Mutating a minibinder against an OsmC family protein

The target was a bacterial OsmC family protein: MNTAIAKYQQGKLSHGIQVGNHTLVSDVSVAEGGEDLGPSPHDYLAVALAACTALTLRMYALRKGWPLQSADTTVILDHQKAASKFDRKIHLVGELNDEQKARLLDIANHCPIHQALSGKIDIVTSLV

The 65-residue starting binder was: SIEEDNQRIADLNDAVMDKVEHDPSLSDAQRKRLSDESEDAFFNYFLGGALAADVIAELESLLAQ

Computed backbone of the complex, before any changes:
């Protein structure tokens, strides 16, 4: 697993993000005081679930030899005070029968980000 | 090796699914639990960063049930 690092570089609020050899940007909207130069932190949470879901379904279909061409996954995060709701919609592209589609819908629940978000979370904080 | 661990975990997951399909002694509830726990272990390894030894032990335990 790669370390995620966020460092301020320039602008009002935007940060450069490094994850292994990958470079990303995070910001917030102009209305929120940023410059909209990249996805917000909440956007990245939705991205994690969408990407994990699509990857899980593709890995499963490849292993079964099923003709899944794409598992297009949309996630809307409805952020509320006491709870967050993830609305996940999956569009399965490929010549799949109803049994295969039902299985893939069930397999989506086994993605590790889904499991992590619905389980106990322990955040340990320190200064370095 | 990583390649050997990848293959063993995939083979163990296949063996659990084969048991789920063909073992007539299993109830529907047992079939669902074994299937679900096996797929959780598989994706915890390949996408979730779980240790190969822990996942292998879990899958072997499911197969023995």
């Amino acid at each position: 697993m790669n370390t995620a690092i966020a460092k301020y570089q320039q602008g009002k609020l935007s940060h450069g993000i490094q994850v292994g050899n990958h470079t990303l940007v995070s910001d917030v909207s102009v209305a929120e005081g940023g410059e909209d130069l990249g996805p917000s932190p909440h956007d990245y949470l939705a991205v994690a679930l969408a990407a994990c879901t699509a990857l899980t379904l593709r890995m499963y279909a490849l292993r079964k030899g099923w003709p899944l061409q794409s598992a297009d996954t949309t996630v809307i995060l409805d952020h509320q005070k006491a709870a967050s709701k993830f609305d996940r919609k999956i569009h399965l592209v490929g010549e799949l029968n109803d049994e295969q589609k039902a299985r893939l819908l069930d397999i989506a629940n086994h993605c590790p980000i889904h499991q992590a978000l619905s389980g106990k979370i322990d955040i340990v904080t320190s200064l370095v | 090796s990583i390649e050997e661990d990848n293959q063993r975990i995939a083979d163990l997951n296949d063996a659990v699914m084969d048991k789920v399909e063909h073992d007539p002694s299993l109830s529907d509830a047992q079939r669902k639990r074994l299937s679900d726990e096996s797929e959780d272990a598989f994706f915890n390894y390949f996408l979730g960063g779980a240790l190969a030894a822990d996942v292998i032990a879990e899958l072997e335990s499911l197969l023995a049930q």

All structures here were modeled rather than measured, so every effect on binding is a prediction.

In the first step, S to N at position 35 and F to R at position 43 were predicted to make binding much weaker. In the binder's second helix, S35 had hydrogen-bonded to the target's R103, while F43 lay against its T56, M59, Y60, I107 and P112. The mutant could not be placed reliably. A charge would plausibly suit that largely nonpolar patch poorly, but the two effects could not be separated.

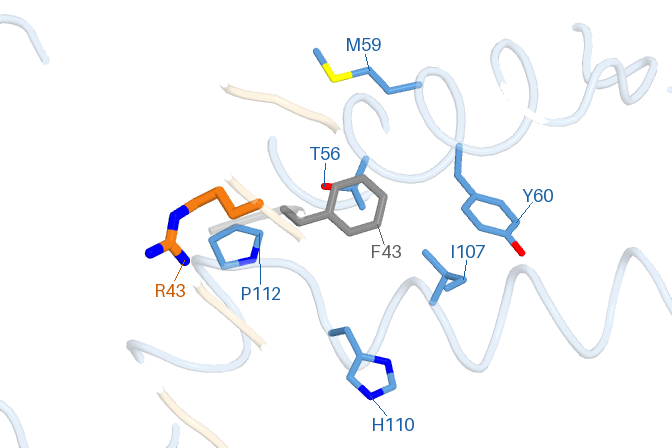
F to R at position 43 near target T56, M59, Y60, I107 and P112, with the old side chain gray, the new one orange and target residues blue. Only one of the repeated predictions is pictured each time, with dashes for its possible hydrogen bonds; the text counts only contacts that most of the models share.

For this binder, N to S at position 13 with D to H at position 36 hindered predicted binding. N13, in the first helix, had only grazed the target's R63. D36 had touched and hydrogen-bonded to the target's H110, despite the like charge of nearby D106. With no dependable model of the new complex, the cause remained open.

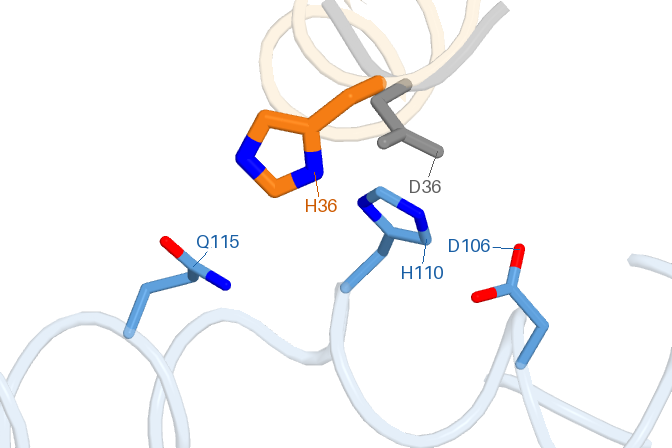
D to H at position 36, with target D106, H110 and Q115.

The binder bearing K to E at position 32 and F to L at position 42 was predicted to engage the target far less tightly than the parent sequence, the best design so far. K32 had brushed the target's D106, and F42 had rested against its R63. The new binding arrangement was uncertain, but glutamate might have repelled D106, and leucine lacks the flat ring that suits an arginine neighbor.

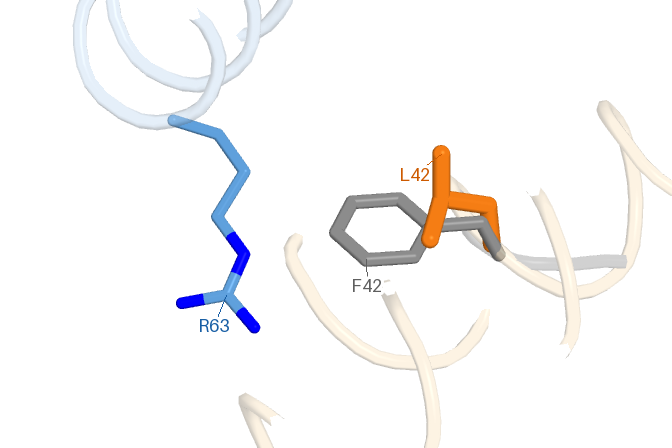
F to L at position 42, with target R63.

With D to N at position 36 and N to D at position 44 in place, modeled binding was weaker than for the parent sequence. N36 kept the hydrogen bond and packing with the target's H110, and D44, like N44, hardly reached its P112. These contacts did not explain the decline.

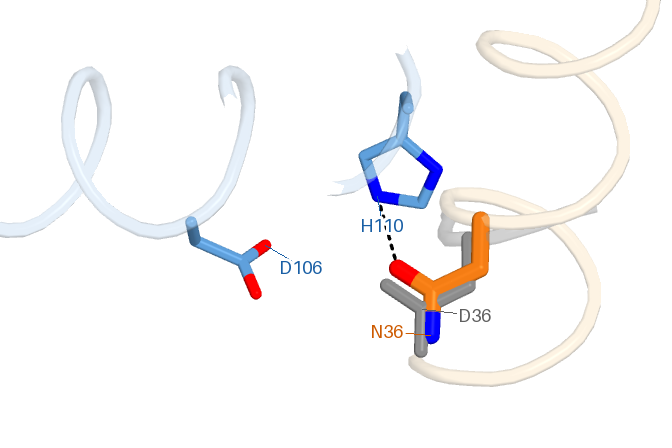
D to N at position 36, with target D106 and H110.

For predicted binding, A to W at position 10 with N to W at position 13 was detrimental. A10 had made no lasting contact and N13 very little, whereas W10 leaned on the target's R63 and W13 on its Y60. However, the binder's F42 lost R63, and its E39 gained a hydrogen bond to H110 while approaching the like-charged D106. The bulky rings may have disturbed more than they added.

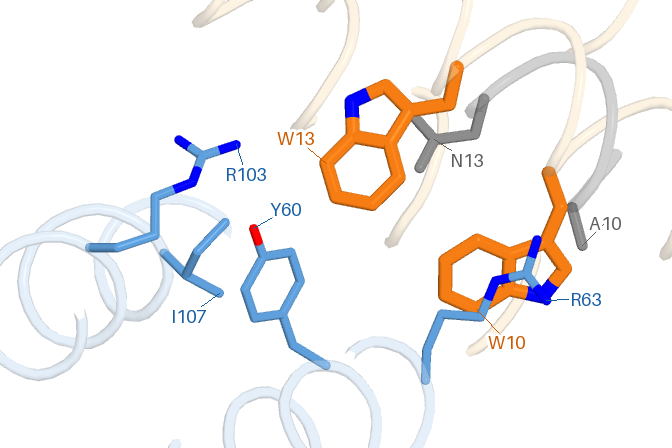
A to W at position 10 and N to W at position 13, with target Y60 and R63.

Next, E to W at position 39 weakened computed binding. The binder's E39 had formed a salt bridge with the target's R103 and contacted Y60, I107 and H110. Tryptophan cannot form that bridge, but the mutant's placement was too uncertain to show what it did instead.

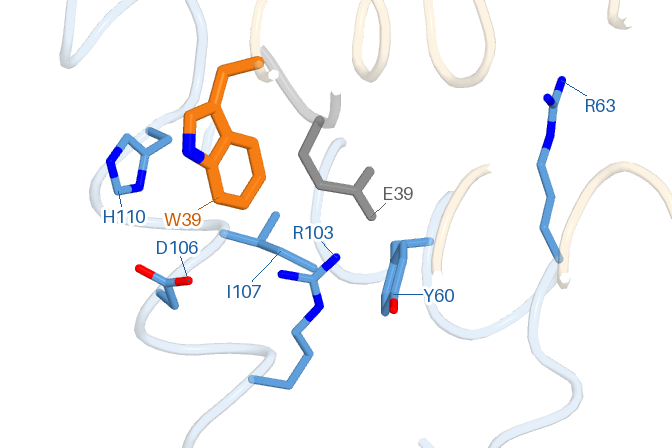
E to W at position 39, with target Y60, R103, I107 and H110.

F to Q at position 43 was predicted to hinder binding. No reliable arrangement emerged, but since this mutation came alone, it suggested that a polar amide could not replace the ring against the target's T56, M59, Y60, I107 and P112.

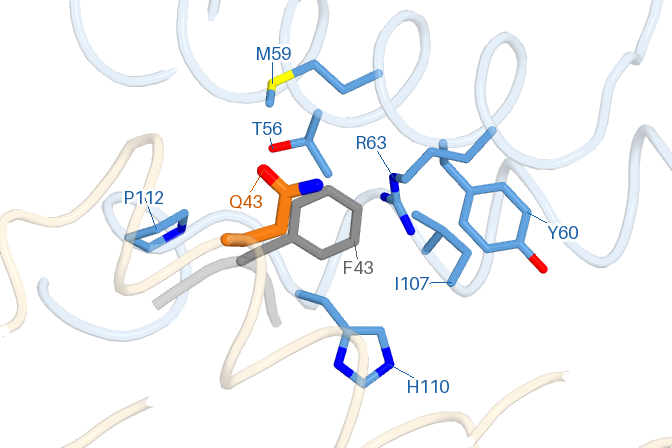
F to Q at position 43, with target T56, M59, Y60, I107 and P112.

The binder bearing A to L at position 10 and L to M at position 47 was expected to engage the target about as tightly as the parent sequence. L10 only skimmed the target's R63. M47 retained leucine's contacts with L55, M59 and P112 and traded T56 for C52, so this patch apparently accepted either hydrophobic side chain. Neither mutation was kept.

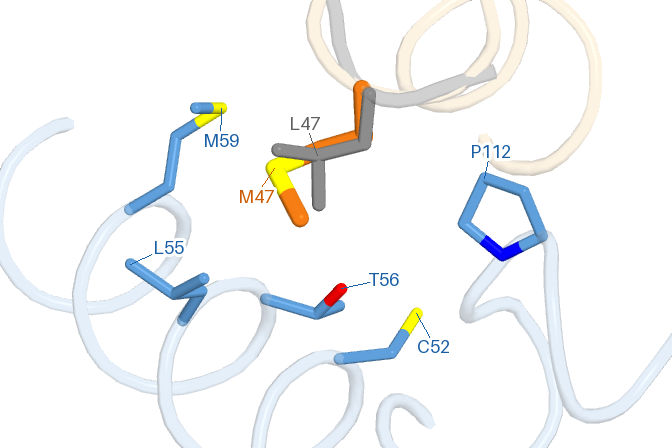
L to M at position 47, with target C52, L55, T56, M59 and P112.

With A to K at position 10 and E to W at position 39 in place, predicted binding was stronger than for the parent sequence. Unlike alanine, K10 lay along the target's R63 and made a hydrogen bond with it involving the backbone. W39 kept contact with Y60 but gave up glutamate's bridge to R103 and its packing with I107 and H110. The binder's F43 gained packing with H110 as its D40 lost it. W39 alone had been unfavorable, so K10 evidently made the difference, although it was never tried without W39. Both mutations entered the parent sequence.

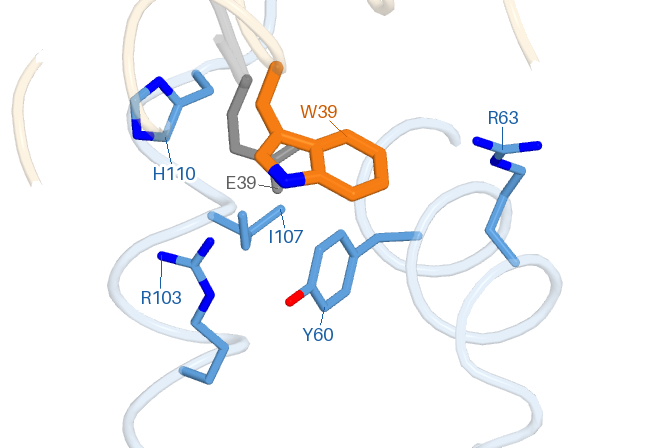
E to W at position 39, with target Y60, R63, R103, I107 and H110.

M to E at position 17 was beneficial for modeled binding. Methionine had no stable partner, whereas glutamate reached from the first helix to form a salt bridge with the target's K64, a likely source of the gain. Elsewhere, the binder's K32 paired with D106 while nearing the like-charged R103, and its D36 exchanged the hydrogen bond to H110 for a salt bridge with R103. E17 was carried forward.

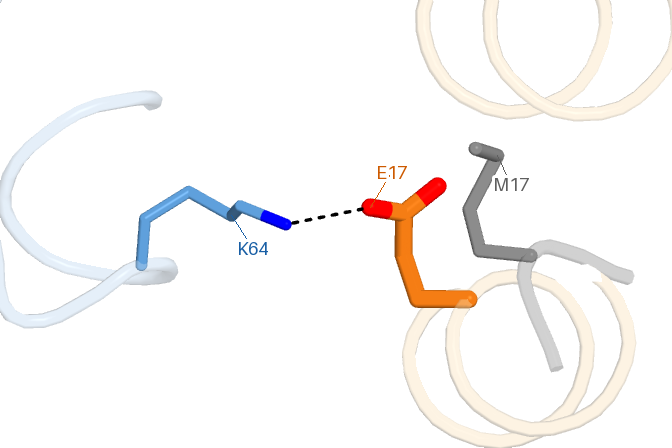
M to E at position 17, with target K64.

In the next step, D to F at position 36 made predicted binding much weaker. The ring still touched the target's H110 but could not pair with R103. The binder also lost the bridge from K32 to D106 and the hydrogen bond from D40 to H110, suggesting that the aspartate supported a wider polar network.

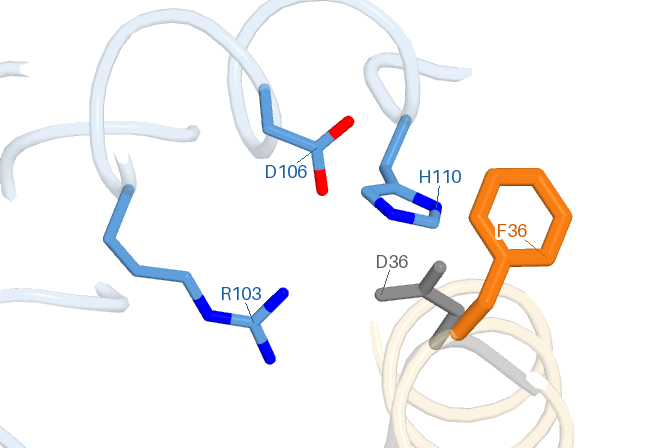
D to F at position 36, with target R103, D106 and H110.

D to K at position 36 with G to V at position 48 greatly hindered computed binding. K36 stayed against the target's H110, but the bridges to R103 and D106 disappeared, as did a contact that the binder's W39 had by then made with I107. V48 pressed against P112, which glycine had hardly touched. Charge reversal near R103 and added bulk near P112 could each have contributed.

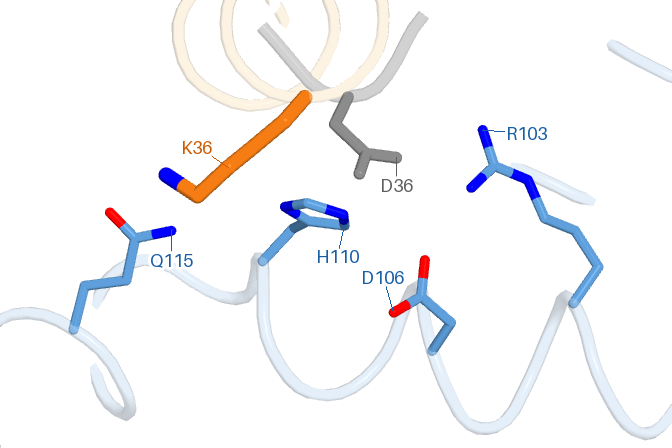
D to K at position 36, with target R103, D106 and H110.

The binder bearing D to S at position 40 and N to Q at position 44 was predicted to engage the target more tightly than the parent sequence. S40 touched the target's H110, as aspartate had in the parent, but without the hydrogen bond. The longer Q44 settled against P112, which asparagine had only brushed. Either the extra reach or the removal of a charge might have helped, and both mutations were kept.

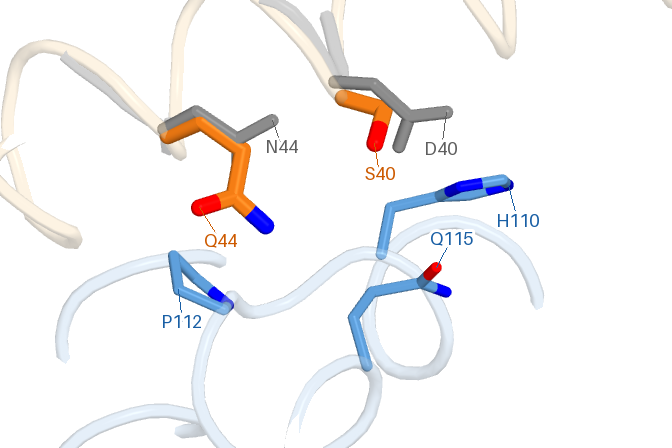
D to S at position 40 and N to Q at position 44, with target H110, P112 and Q115.

With D to N at position 36 and F to N at position 43 in place, expected binding was weaker than for the parent sequence. N36 reduced the salt bridge with the target's R103 to a hydrogen bond. N43 hydrogen-bonded to the backbone of H110 and still touched P112, but left T56, Y60 and I107. A new contact between the binder's F42 and M59 apparently did not compensate.

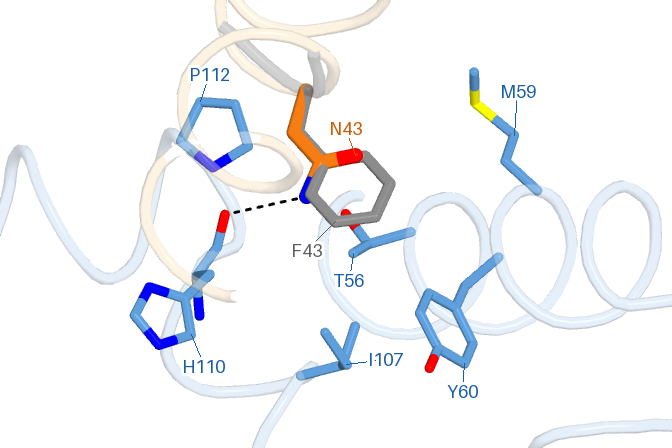
F to N at position 43, with target T56, Y60, I107, H110 and P112.

S to Q at position 35 with F to N at position 43 was strongly detrimental to predicted binding. Q35 lost serine's hydrogen bond and scarcely met the target's R103, while N43 again traded most of the ring's packing for a bond to the H110 backbone. The binder's S40 left H110 and, along with Q44, hydrogen-bonded to Q115. These new bonds seemed a poor substitute for the lost contacts.

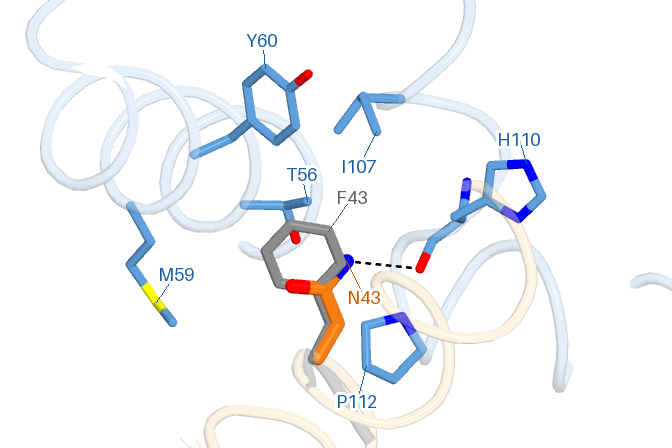
F to N at position 43, with target T56, M59, Y60, I107, H110 and P112.

G to Q at position 48 made modeled binding weaker. Glycine had only grazed the target's M1 and P112. Glutamine rested against P112, but the neighboring binder residue L47 lost L55, so the added side chain may have nudged this end of the helix out of place.

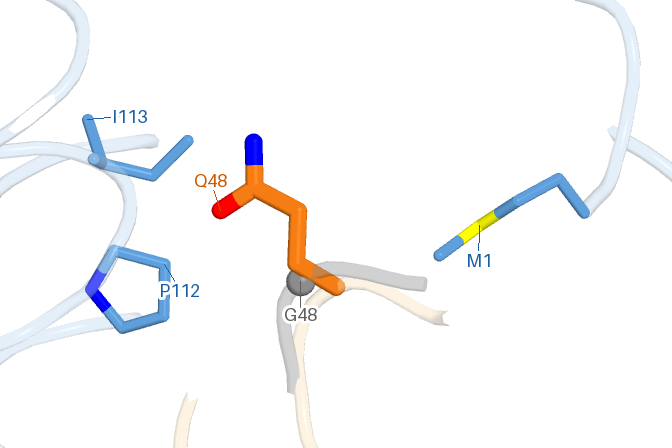
G to Q at position 48, with target M1, P112 and I113.

D to V at position 36 hindered predicted binding. Valine kept contact with the target's H110 but not the salt bridge with R103. The binder's K32 also lost D106, and its S40 lost H110. As with phenylalanine, nonpolar contact did not appear to replace the negative charge.

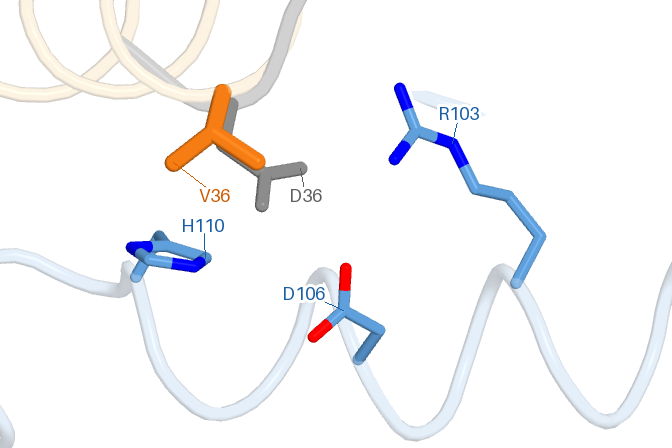
D to V at position 36, with target R103, D106 and H110.

The best design combined K10, E17, W39, S40 and Q44. Its interface was modeled with confidence, and it was predicted to bind far more strongly than the starting binder: SIEEDNQRIKDLNDAVEDKVEHDPSLSDAQRKRLSDESWSAFFQYFLGGALAADVIAELESLLAQ

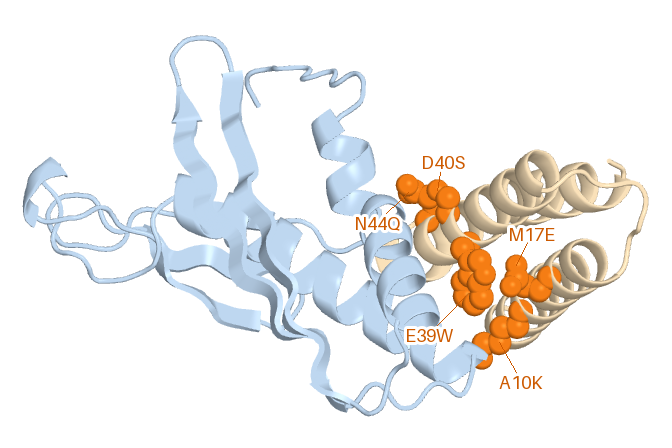
The whole final complex, with the target pale blue, the binder pale orange and side chains that differ from the start as orange spheres.

Overall, the predictions favored a hydrophobic center on the binder's second helix. This meant an aromatic F43 against the target's T56, Y60, I107, H110 and P112, F46 against M59, and leucine or methionine at position 47 near L55. W39 joined this center beside Y60, R63 and I107, but was favored only in company with K10.

Around that center, the models favored complementary charges, with the binder's D14 paired to the target's R63, E17 to K64, K32 to D106 and D36 to R103. The binder's K10, N13 and F42 also met R63, and S35 hydrogen-bonded to R103. A small S40 beside H110 and a longer Q44 beside P112 were favored as a pair. The predictions argued against polar or charged residues at position 43, replacing the aspartate at position 36, adding bulk at position 48, and placing tryptophans at positions 10 and 13 together.